# Substitutions at a nanobody interface with XisI

A tryptophan on a β-strand, the only bicyclic side chain in the site, marks the surface considered here on the XisI protein from an unclassified Limnothrix. The site also includes helices and loops that mix nonpolar and charged residues. All structures and binding outcomes are computational estimates, and none has been measured.

Target sequence: MAGDVNFRQAIQTVFQRYVGLARTDRGVELIAVCDGETGNYLLMNVGWSGRDRIHSVVVHLRAIGEQIRVEWNGTDTLIDDLIELGLREEDFVPASARSPLSAIAG

Starting nanobody: QVQLAETGGGLVQPGGARTLSCAASESFRFPLKMGWYRQAPGKPRELVAEISIFGRIRYGDSLKGRFTISRDNAANTVNLQMNNLAPEDTALYYCNAEVLRVLGFESYWGQGTQVTVSS

A model of the two together, with the target as the first chain:
């Protein structure tokens, strides 16, 4: 039951909400990179702030099996917004050198 | 650049009510969450209430049932209704907004509005 929610759809929905609320801020965009083939989902700031190159990850999630590994989360809202769409807190695992999805021990 | 203006503080009698309001400047790019924190002298700052742009609400543990938060996205404001106030609610109340900026997630704070409950 806890694994019946379509992770891809939930992540894409939240990402599109964030992208839709964001505005281009003097040459910087928030973009969503959603790759269902590898299970990698990213939100990135891309562009230029004056002379400074902006190219940074805001969110990186990996859907691996029945779980979502949180590789990077630069928001205070992402996990709660996903849970509101039907995911459970236990669906999320932190980034780690050790996990069932990666047998590399720390 | 991003400014938060709190209003509604002041002196109130025990058992009384107050509504605090916080308006965010229109320069906010992406205000994912807004809310209220408070700090009494000699105590750590604590969460009072927060509400996301999509309506998800969270209250501080000791404050449930007496306080209600609401958000008007069109006016870019957040309001805190406080009922049945007691002396332990005396504190400086801060508005907070959490926004997604070009350098990531950023937190902005108002200067605070004092609520004083006395007999």
């Amino acid at each position: 039951m806890a694994g019946d929610v379509n992770f891809r759809q939930a992540i894409q929905t939240v990402f599109q909400r964030y992208v839709g609320l964001a505005r281009t801020d003097r040459g910087v965009e928030l973009i969503a990179v959603c790759d269902g083939e590898t299970g990698n989902y990213l939100l990135m700031n891309v562009g230029w702030s004056g002379r400074d190159r902006i190219h940074s990850v805001v969110v990186h999630l990996r859907a691996i099996g029945e779980q979502i590994r949180v590789e990077w989360n630069g928001t205070d809202t992402l996990i709660d917004d996903l849970i509101e769409l039907g995911l459970r807190e236990e669906d999320f695992v932190p980034a780690s050198a050790r996990s069932p999805l990666s047998a590399i021990a720390g | 650049q991003v400014q938060l203006a709190e209003t509604g503080g002041g002196l109130v009698q025990p058992g009384g009510a107050r509504t605090l309001s916080c308006a965010a400047s229109e320069s906010f790019r992406f205000p994912l969450k807004m809310g209220w924190y408070r700090q009494a002298p000699g105590k750590p700052r604590e969460l009072v209430a927060e509400i996301s742009i999509f309506g998800r609400i969270r209250y501080g543990d000791s404050l449930k049932g007496r306080f209600t938060i609401s958000r008007d996205n069109a006016a870019n404001t957040v309001n805190l209704q406080m009922n049945n106030l007691a002396p332990e609610d005396t504190a400086l109340y801060y508005c907070n907004a959490e926004v997604l900026r070009v350098l990531g997630f950023e937190s902005y704070w108002g200067q605070g509005t004092q609520v004083t409950v006395s007999s």

Residues are numbered sequentially along each chain, not by an antibody scheme, and belong to the nanobody unless assigned to the target. Each variant is made from and compared with the reference, the best design so far.

## Leu32→Phe/Phe54→Leu/Leu103→Ser

With Leu32→Phe/Phe54→Leu/Leu103→Ser, predicted affinity rises, and the variant becomes the reference. The starting nanobody cannot be placed reliably on XisI, whereas this one can. Phe32 in CDR1 rests against target Tyr18, Thr75 and Thr77, and Leu54 in CDR2 against target Arg17, Tyr18 and Asp81. Ser103 in CDR3 makes no consistent contact. A better fit around target Tyr18 is plausible, but the three contributions cannot be separated.

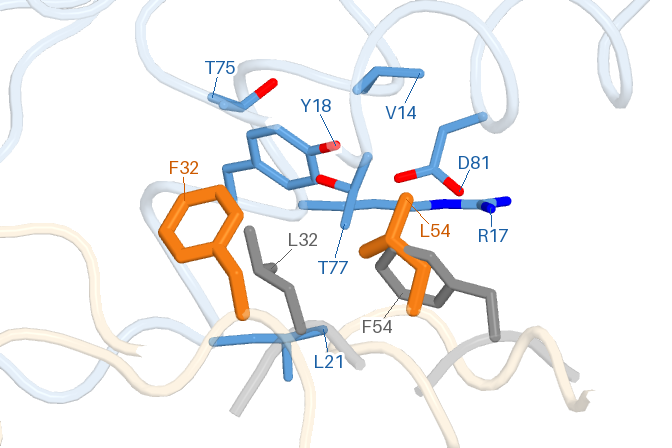
Phe54→Leu and Leu32→Phe near target Arg17, Tyr18, Thr75, Thr77 and Asp81, with old side chains gray, new ones orange and target residues blue. Dashes in these pictures mark polar contacts in a single prediction; the text follows the consensus of the predictions, so the two can differ.

## Lys33→Thr

Lys33→Thr in CDR1 is predicted to bind far worse. Lys33 forms a salt bridge with target Asp76 and lies against target Thr77, while the variant has no reliable placement. Threonine is short and neutral, so this reference probably depends on the charge pair.

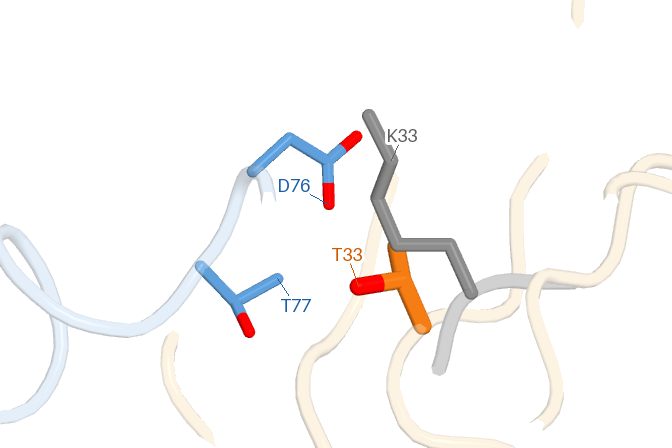
Lys33→Thr beside target Asp76 and Thr77.

## Arg29→Glu/Leu54→Gln

Predicted affinity falls sharply with Arg29→Glu/Leu54→Gln. In the reference, Arg29 of CDR1 contacts target Thr24 and Asp25 and hydrogen-bonds to target Asn45. The variant has no well-defined binding mode. Either a negative charge near target Asp25 or a polar amide against target Tyr18 could be responsible.

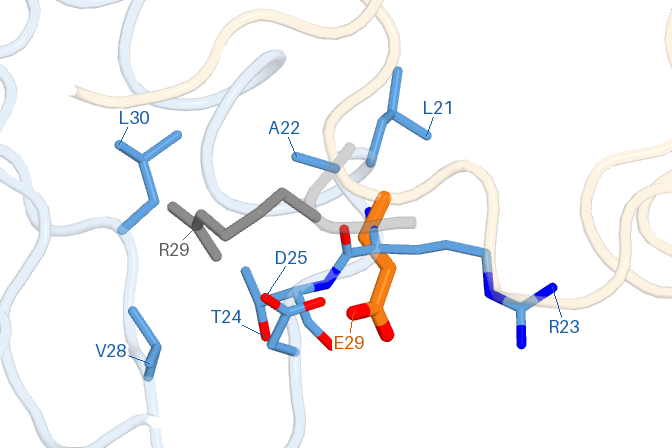
Arg29→Glu, overlaid on the reference pose, near target Arg23, Thr24 and Asp25.

## Phe28→Trp/Leu54→Ser

Phe28→Trp/Leu54→Ser brings a large decrease in predicted affinity, and the complex becomes uncertain. Phe28 in CDR1 only grazes target Arg23, Thr24 and Asp25, whereas Leu54 sits against helical residues of the target. Losing that nonpolar surface to a small hydroxyl side chain seems the likelier cause, although the bulkier indole may contribute.

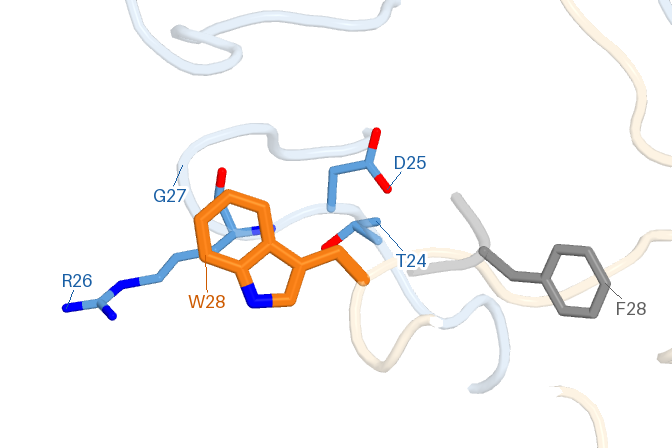
Phe28→Trp, overlaid on the reference pose, with target Thr24, Asp25, Arg26 and Gly27.

## Val102→Arg

With Val102→Arg in CDR3, predicted affinity decreases. Arginine retains valine's contact with target Ile54, forms a salt bridge with target Asp52 and hydrogen-bonds to the backbone of target Arg53. Its own backbone bonds to target Ser56, and Arg29 gains a bond to the backbone of target Val28. These added contacts do not explain the decrease, and the reference keeps valine.

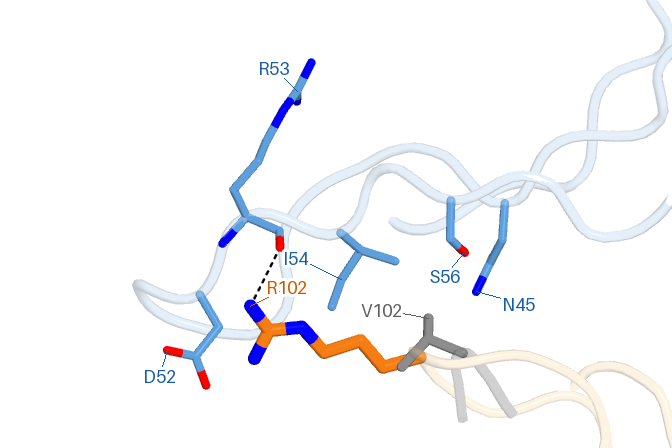
Val102→Arg among target Asn45, Asp52, Arg53, Ile54 and Ser56.

## Arg29→Val

The Arg29→Val variant is predicted to bind much worse and cannot be positioned with confidence. Valine has neither the reach nor the polar groups for arginine's hydrogen bond to target Asn45, and it probably covers less of target Thr24 and Asp25. As a lone substitution, it shows that position 29 matters in its own right.

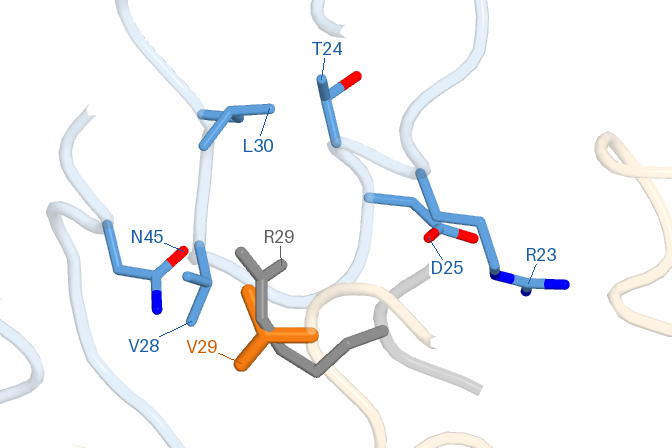
Arg29→Val near target Thr24, Asp25 and Asn45.

## Phe28→Leu/Leu54→Phe

For Phe28→Leu/Leu54→Phe, predicted affinity falls steeply, and no dependable complex emerges. Position 54 returns to its starting residue, and position 28 has little contact to lose. The space by target Arg17, Tyr18 and Asp81 may suit branched leucine better than a rigid ring, though the paired change leaves this open.

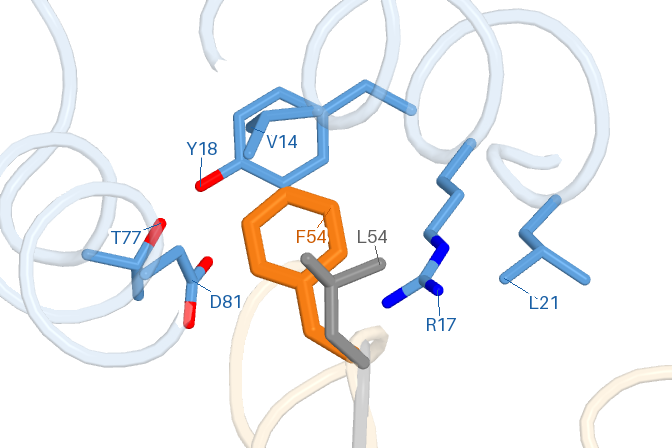
Leu54→Phe, overlaid on the reference pose, by target Arg17, Tyr18 and Asp81.

## Phe30→Leu/Lys33→Thr

Phe30→Leu/Lys33→Thr is predicted to bind far worse, with no settled orientation. Phe30 in CDR1 lies against target Ala22, Arg23 and Leu30, a patch that leucine might fill less well. However, Lys33→Thr alone already causes a large loss in this reference, so the result says little about position 30.

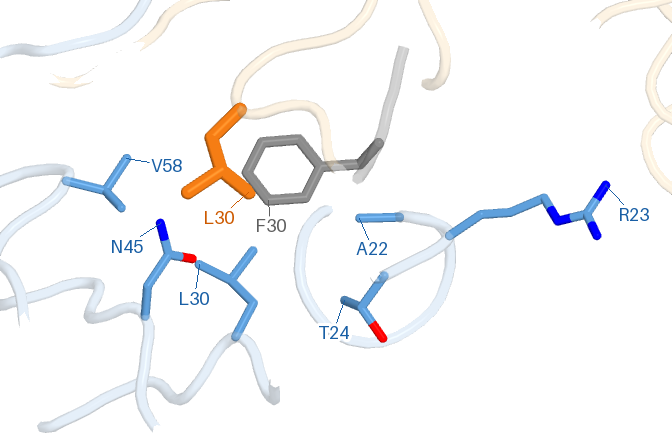
Phe30→Leu, overlaid on the reference pose, near target Ala22, Arg23 and Leu30.

## Leu54→Lys

Predicted affinity decreases greatly with Leu54→Lys, and the nanobody loses its defined placement. Lysine could in principle pair with target Asp81, but it would also bring a charge beside target Arg17 and the ring of target Tyr18. This position appears to need nonpolar packing despite its charged neighbours.

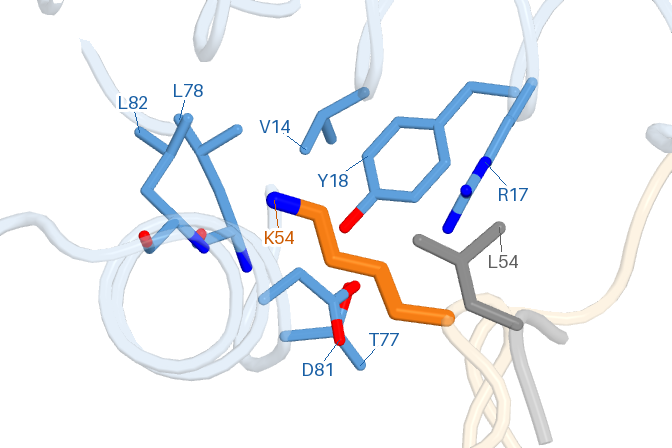
Leu54→Lys, overlaid on the reference pose, among target Val14, Arg17, Tyr18 and Asp81.

## Arg29→Thr/Ile53→Val

The Arg29→Thr/Ile53→Val variant is predicted to bind worse, and its position on the target is uncertain. Threonine is probably too short to reach target Asn45. In CDR2, valine removes a carbon from a side chain that contacts target Tyr18, Leu21 and Ala22. Either shortening could account for the loss.

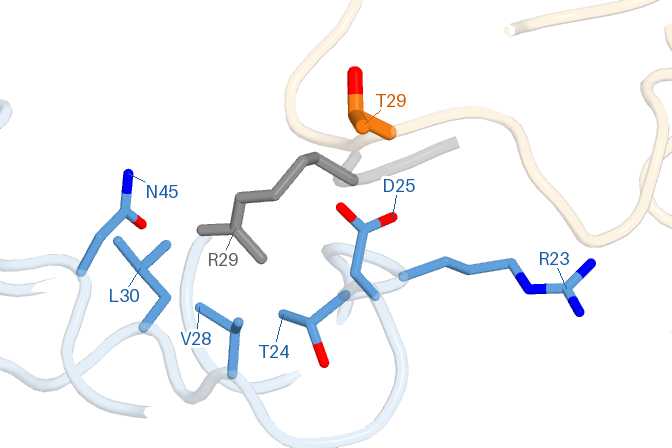
Arg29→Thr, overlaid on the reference pose, near target Thr24, Asp25 and Asn45.

## Glu98→Lys/Phe105→Tyr

With Glu98→Lys/Phe105→Tyr in CDR3, predicted affinity increases, and both substitutions are carried forward. Glu98 holds a negative charge close to target Asp76, whereas Lys98 makes light contact with it. Tyr105 preserves phenylalanine's packing against target Gly74, Thr75 and Asp76 and adds a hydrogen bond to the aspartate. Relief of repulsion, the new bond or both may help, even as Phe30 loses contact with target Leu30.

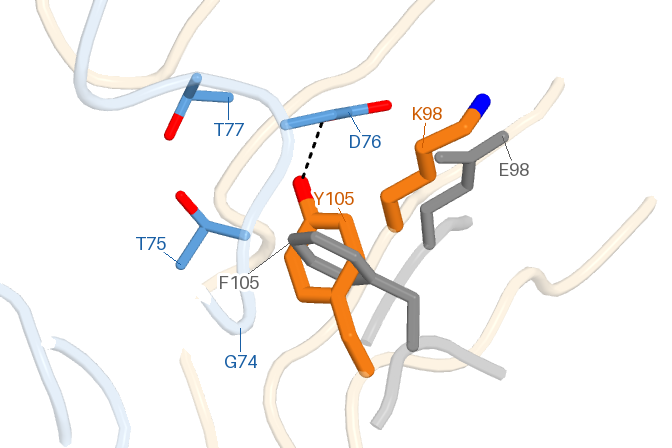
Phe105→Tyr and Glu98→Lys beside target Gly74, Thr75, Asp76 and Thr77.

## Phe30→Tyr/Ser52→Asp/Arg56→Lys

Phe30→Tyr/Ser52→Asp/Arg56→Lys makes predicted affinity fall sharply and leaves the binding mode unresolved. In the reference, Phe30 touches target Leu21. In CDR2, Ser52 hydrogen-bonds to target Asp81, and Arg56 lies along target Asp80 and Glu84, forming a salt bridge with the former. An aspartate facing this acidic patch is a likely liability, but the added hydroxyl at 30 and the lost guanidinium at 56 cannot be excluded.

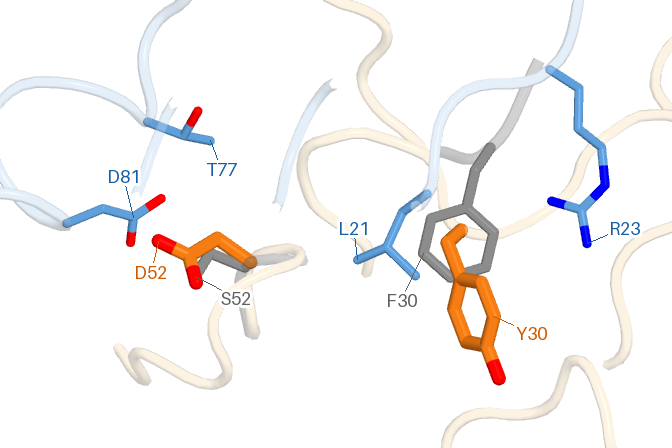
Phe30→Tyr and Ser52→Asp, overlaid on the reference pose, with target Leu21, Arg23, Thr77 and Asp81.

## Lys33→Thr/Val102→Arg

The Lys33→Thr/Val102→Arg variant is predicted to bind better and becomes the reference. Thr33 replaces the salt bridge to target Asp76 with a hydrogen bond. Where Val102 touches target Val28, Arg102 bonds through its backbone to target Asn45 and Ser56. Ser103 gains hydrogen bonds to the backbone of target Val57 and, through its own backbone, to target Trp72. Phe30 reaches target Tyr18, while Tyr105 loses its bond to target Asp76.

Each substitution is unfavorable alone in the earlier reference. One interpretation is that, with Lys98 replacing Glu98, Lys33 is no longer needed to offset negative charge near target Asp76. The two substitutions may also depend on each other.

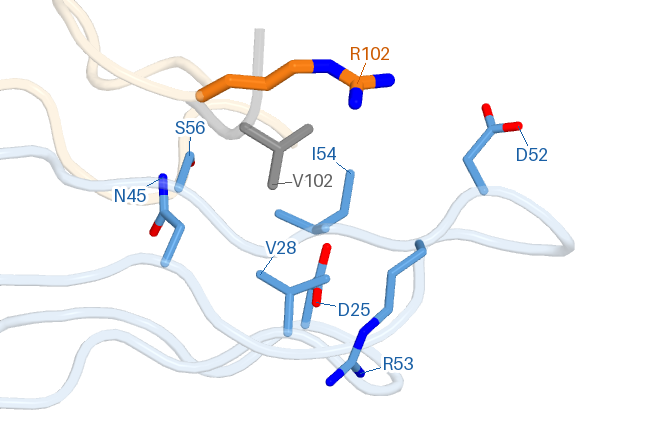
Val102→Arg near target Val28, Asn45, Asp52 and Ser56.

## Arg102→Gly/Ser103→Ala

Predicted affinity is essentially unchanged by Arg102→Gly/Ser103→Ala, so the reference stands. Gly102 keeps the backbone bond to target Ser56, and Ala103 keeps both the backbone bond and the packing with target Trp72. The bonds from these positions to target Asn45 and Val57 disappear at little apparent cost. In this reference, the segment seems to engage XisI mainly through its backbone.

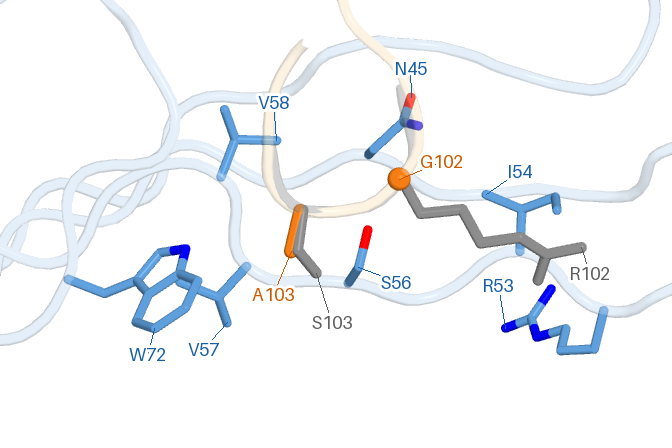
Ser103→Ala and Arg102→Gly with target Asn45, Ser56, Val57 and Trp72.

## Arg29→Tyr/Ser103→Gly

Arg29→Tyr/Ser103→Gly is predicted to bind much worse. Arg29 here contacts target Arg23, while Tyr29 lies against target Val28. Gly103 only brushes target Trp72 and lacks serine's hydrogen bonds. The losses spread: Phe30 leaves target Leu21, and the backbone bonds from Arg102 to target Ser56 and from Tyr105 to target Gly74 break. Glycine may loosen CDR3, or tyrosine may displace CDR1.

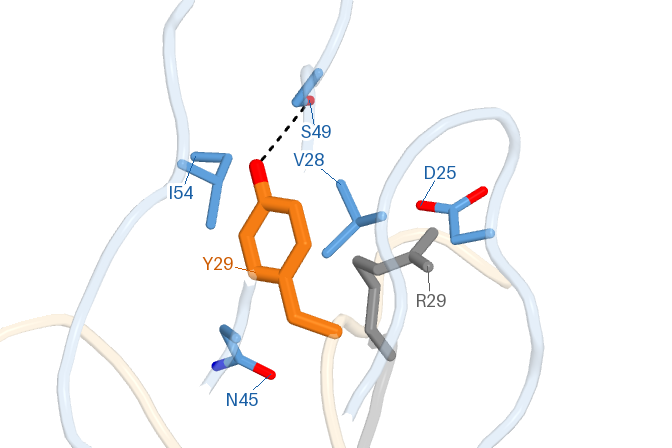
Arg29→Tyr, with the reference nanobody overlaid on the new pose, near target Asp25, Val28 and Asn45.

## Phe28→Val

Predicted affinity rises with Phe28→Val, which is retained. Both side chains make only glancing contact with target Arg23, so the contacts offer no explanation for the gain.

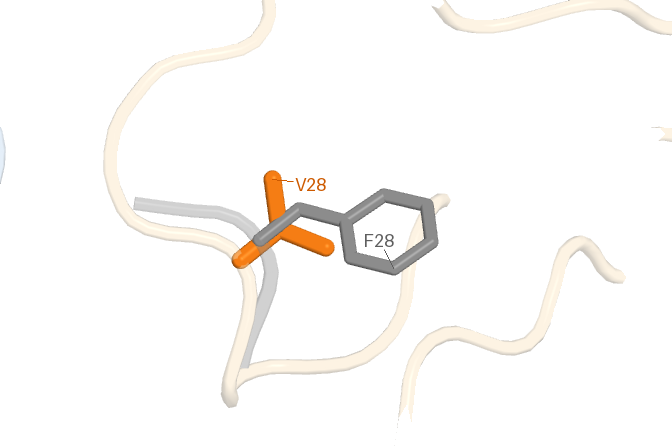
Phe28→Val, with no target residue close enough to be drawn.

## The resulting design and what XisI favors

The best design overall carries Phe28→Val/Leu32→Phe/Lys33→Thr/Phe54→Leu/Glu98→Lys/Val102→Arg/Leu103→Ser/Phe105→Tyr. It is predicted to bind far better than the starting nanobody, through a confidently modelled interface.

Final sequence: QVQLAETGGGLVQPGGARTLSCAASESVRFPFTMGWYRQAPGKPRELVAEISILGRIRYGDSLKGRFTISRDNAANTVNLQMNNLAPEDTALYYCNAKVLRRSGYESYWGQGTQVTVSS

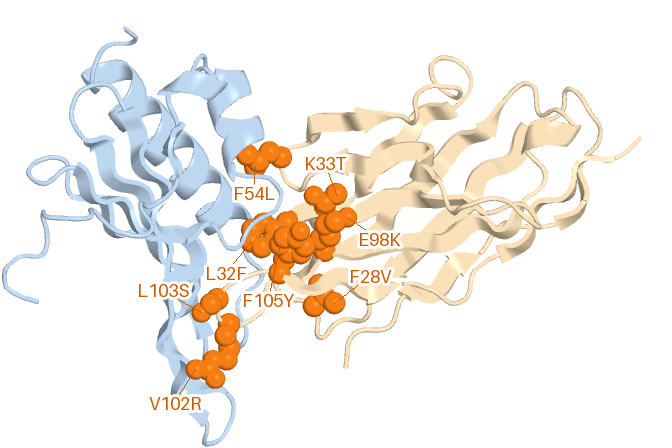
The final complex, with XisI pale blue, the nanobody pale orange and side chains that differ from the start as orange spheres.

The predictions favor a nonpolar cluster around target Tyr18, formed by Phe30, Ile53 and Leu54, with Phe32 against target Thr75. Leucine is preferred at 54 and arginine at 29, where it contacts target Val28 and hydrogen-bonds to target Asn45. Every variant replacing either fares worse, although only Leu54→Lys and Arg29→Val are tested alone.

The target's acidic residues appear to favor positive charges or hydrogen-bond donors. Arg56 pairs with target Asp80 and Asp81, while Thr33, Lys98 and Tyr105 surround target Asp76. CDR3 adds Leu100 against target Val58 and backbone bonds from residues 101 to 103 and 105 to target Asn45, Ser56, Trp72 and Gly74. In this setting, position 102 seems not to need a long side chain, serine or alanine serves at 103, and valine is preferred to phenylalanine at 28.

The predictions argue against lysine at 54, short side chains at 29, and removing Lys33 while Glu98 remains. More tentatively, they disfavor polar or aromatic residues at 54, glycine at 103, and acidic side chains facing target Asp25, Asp76 or Asp81.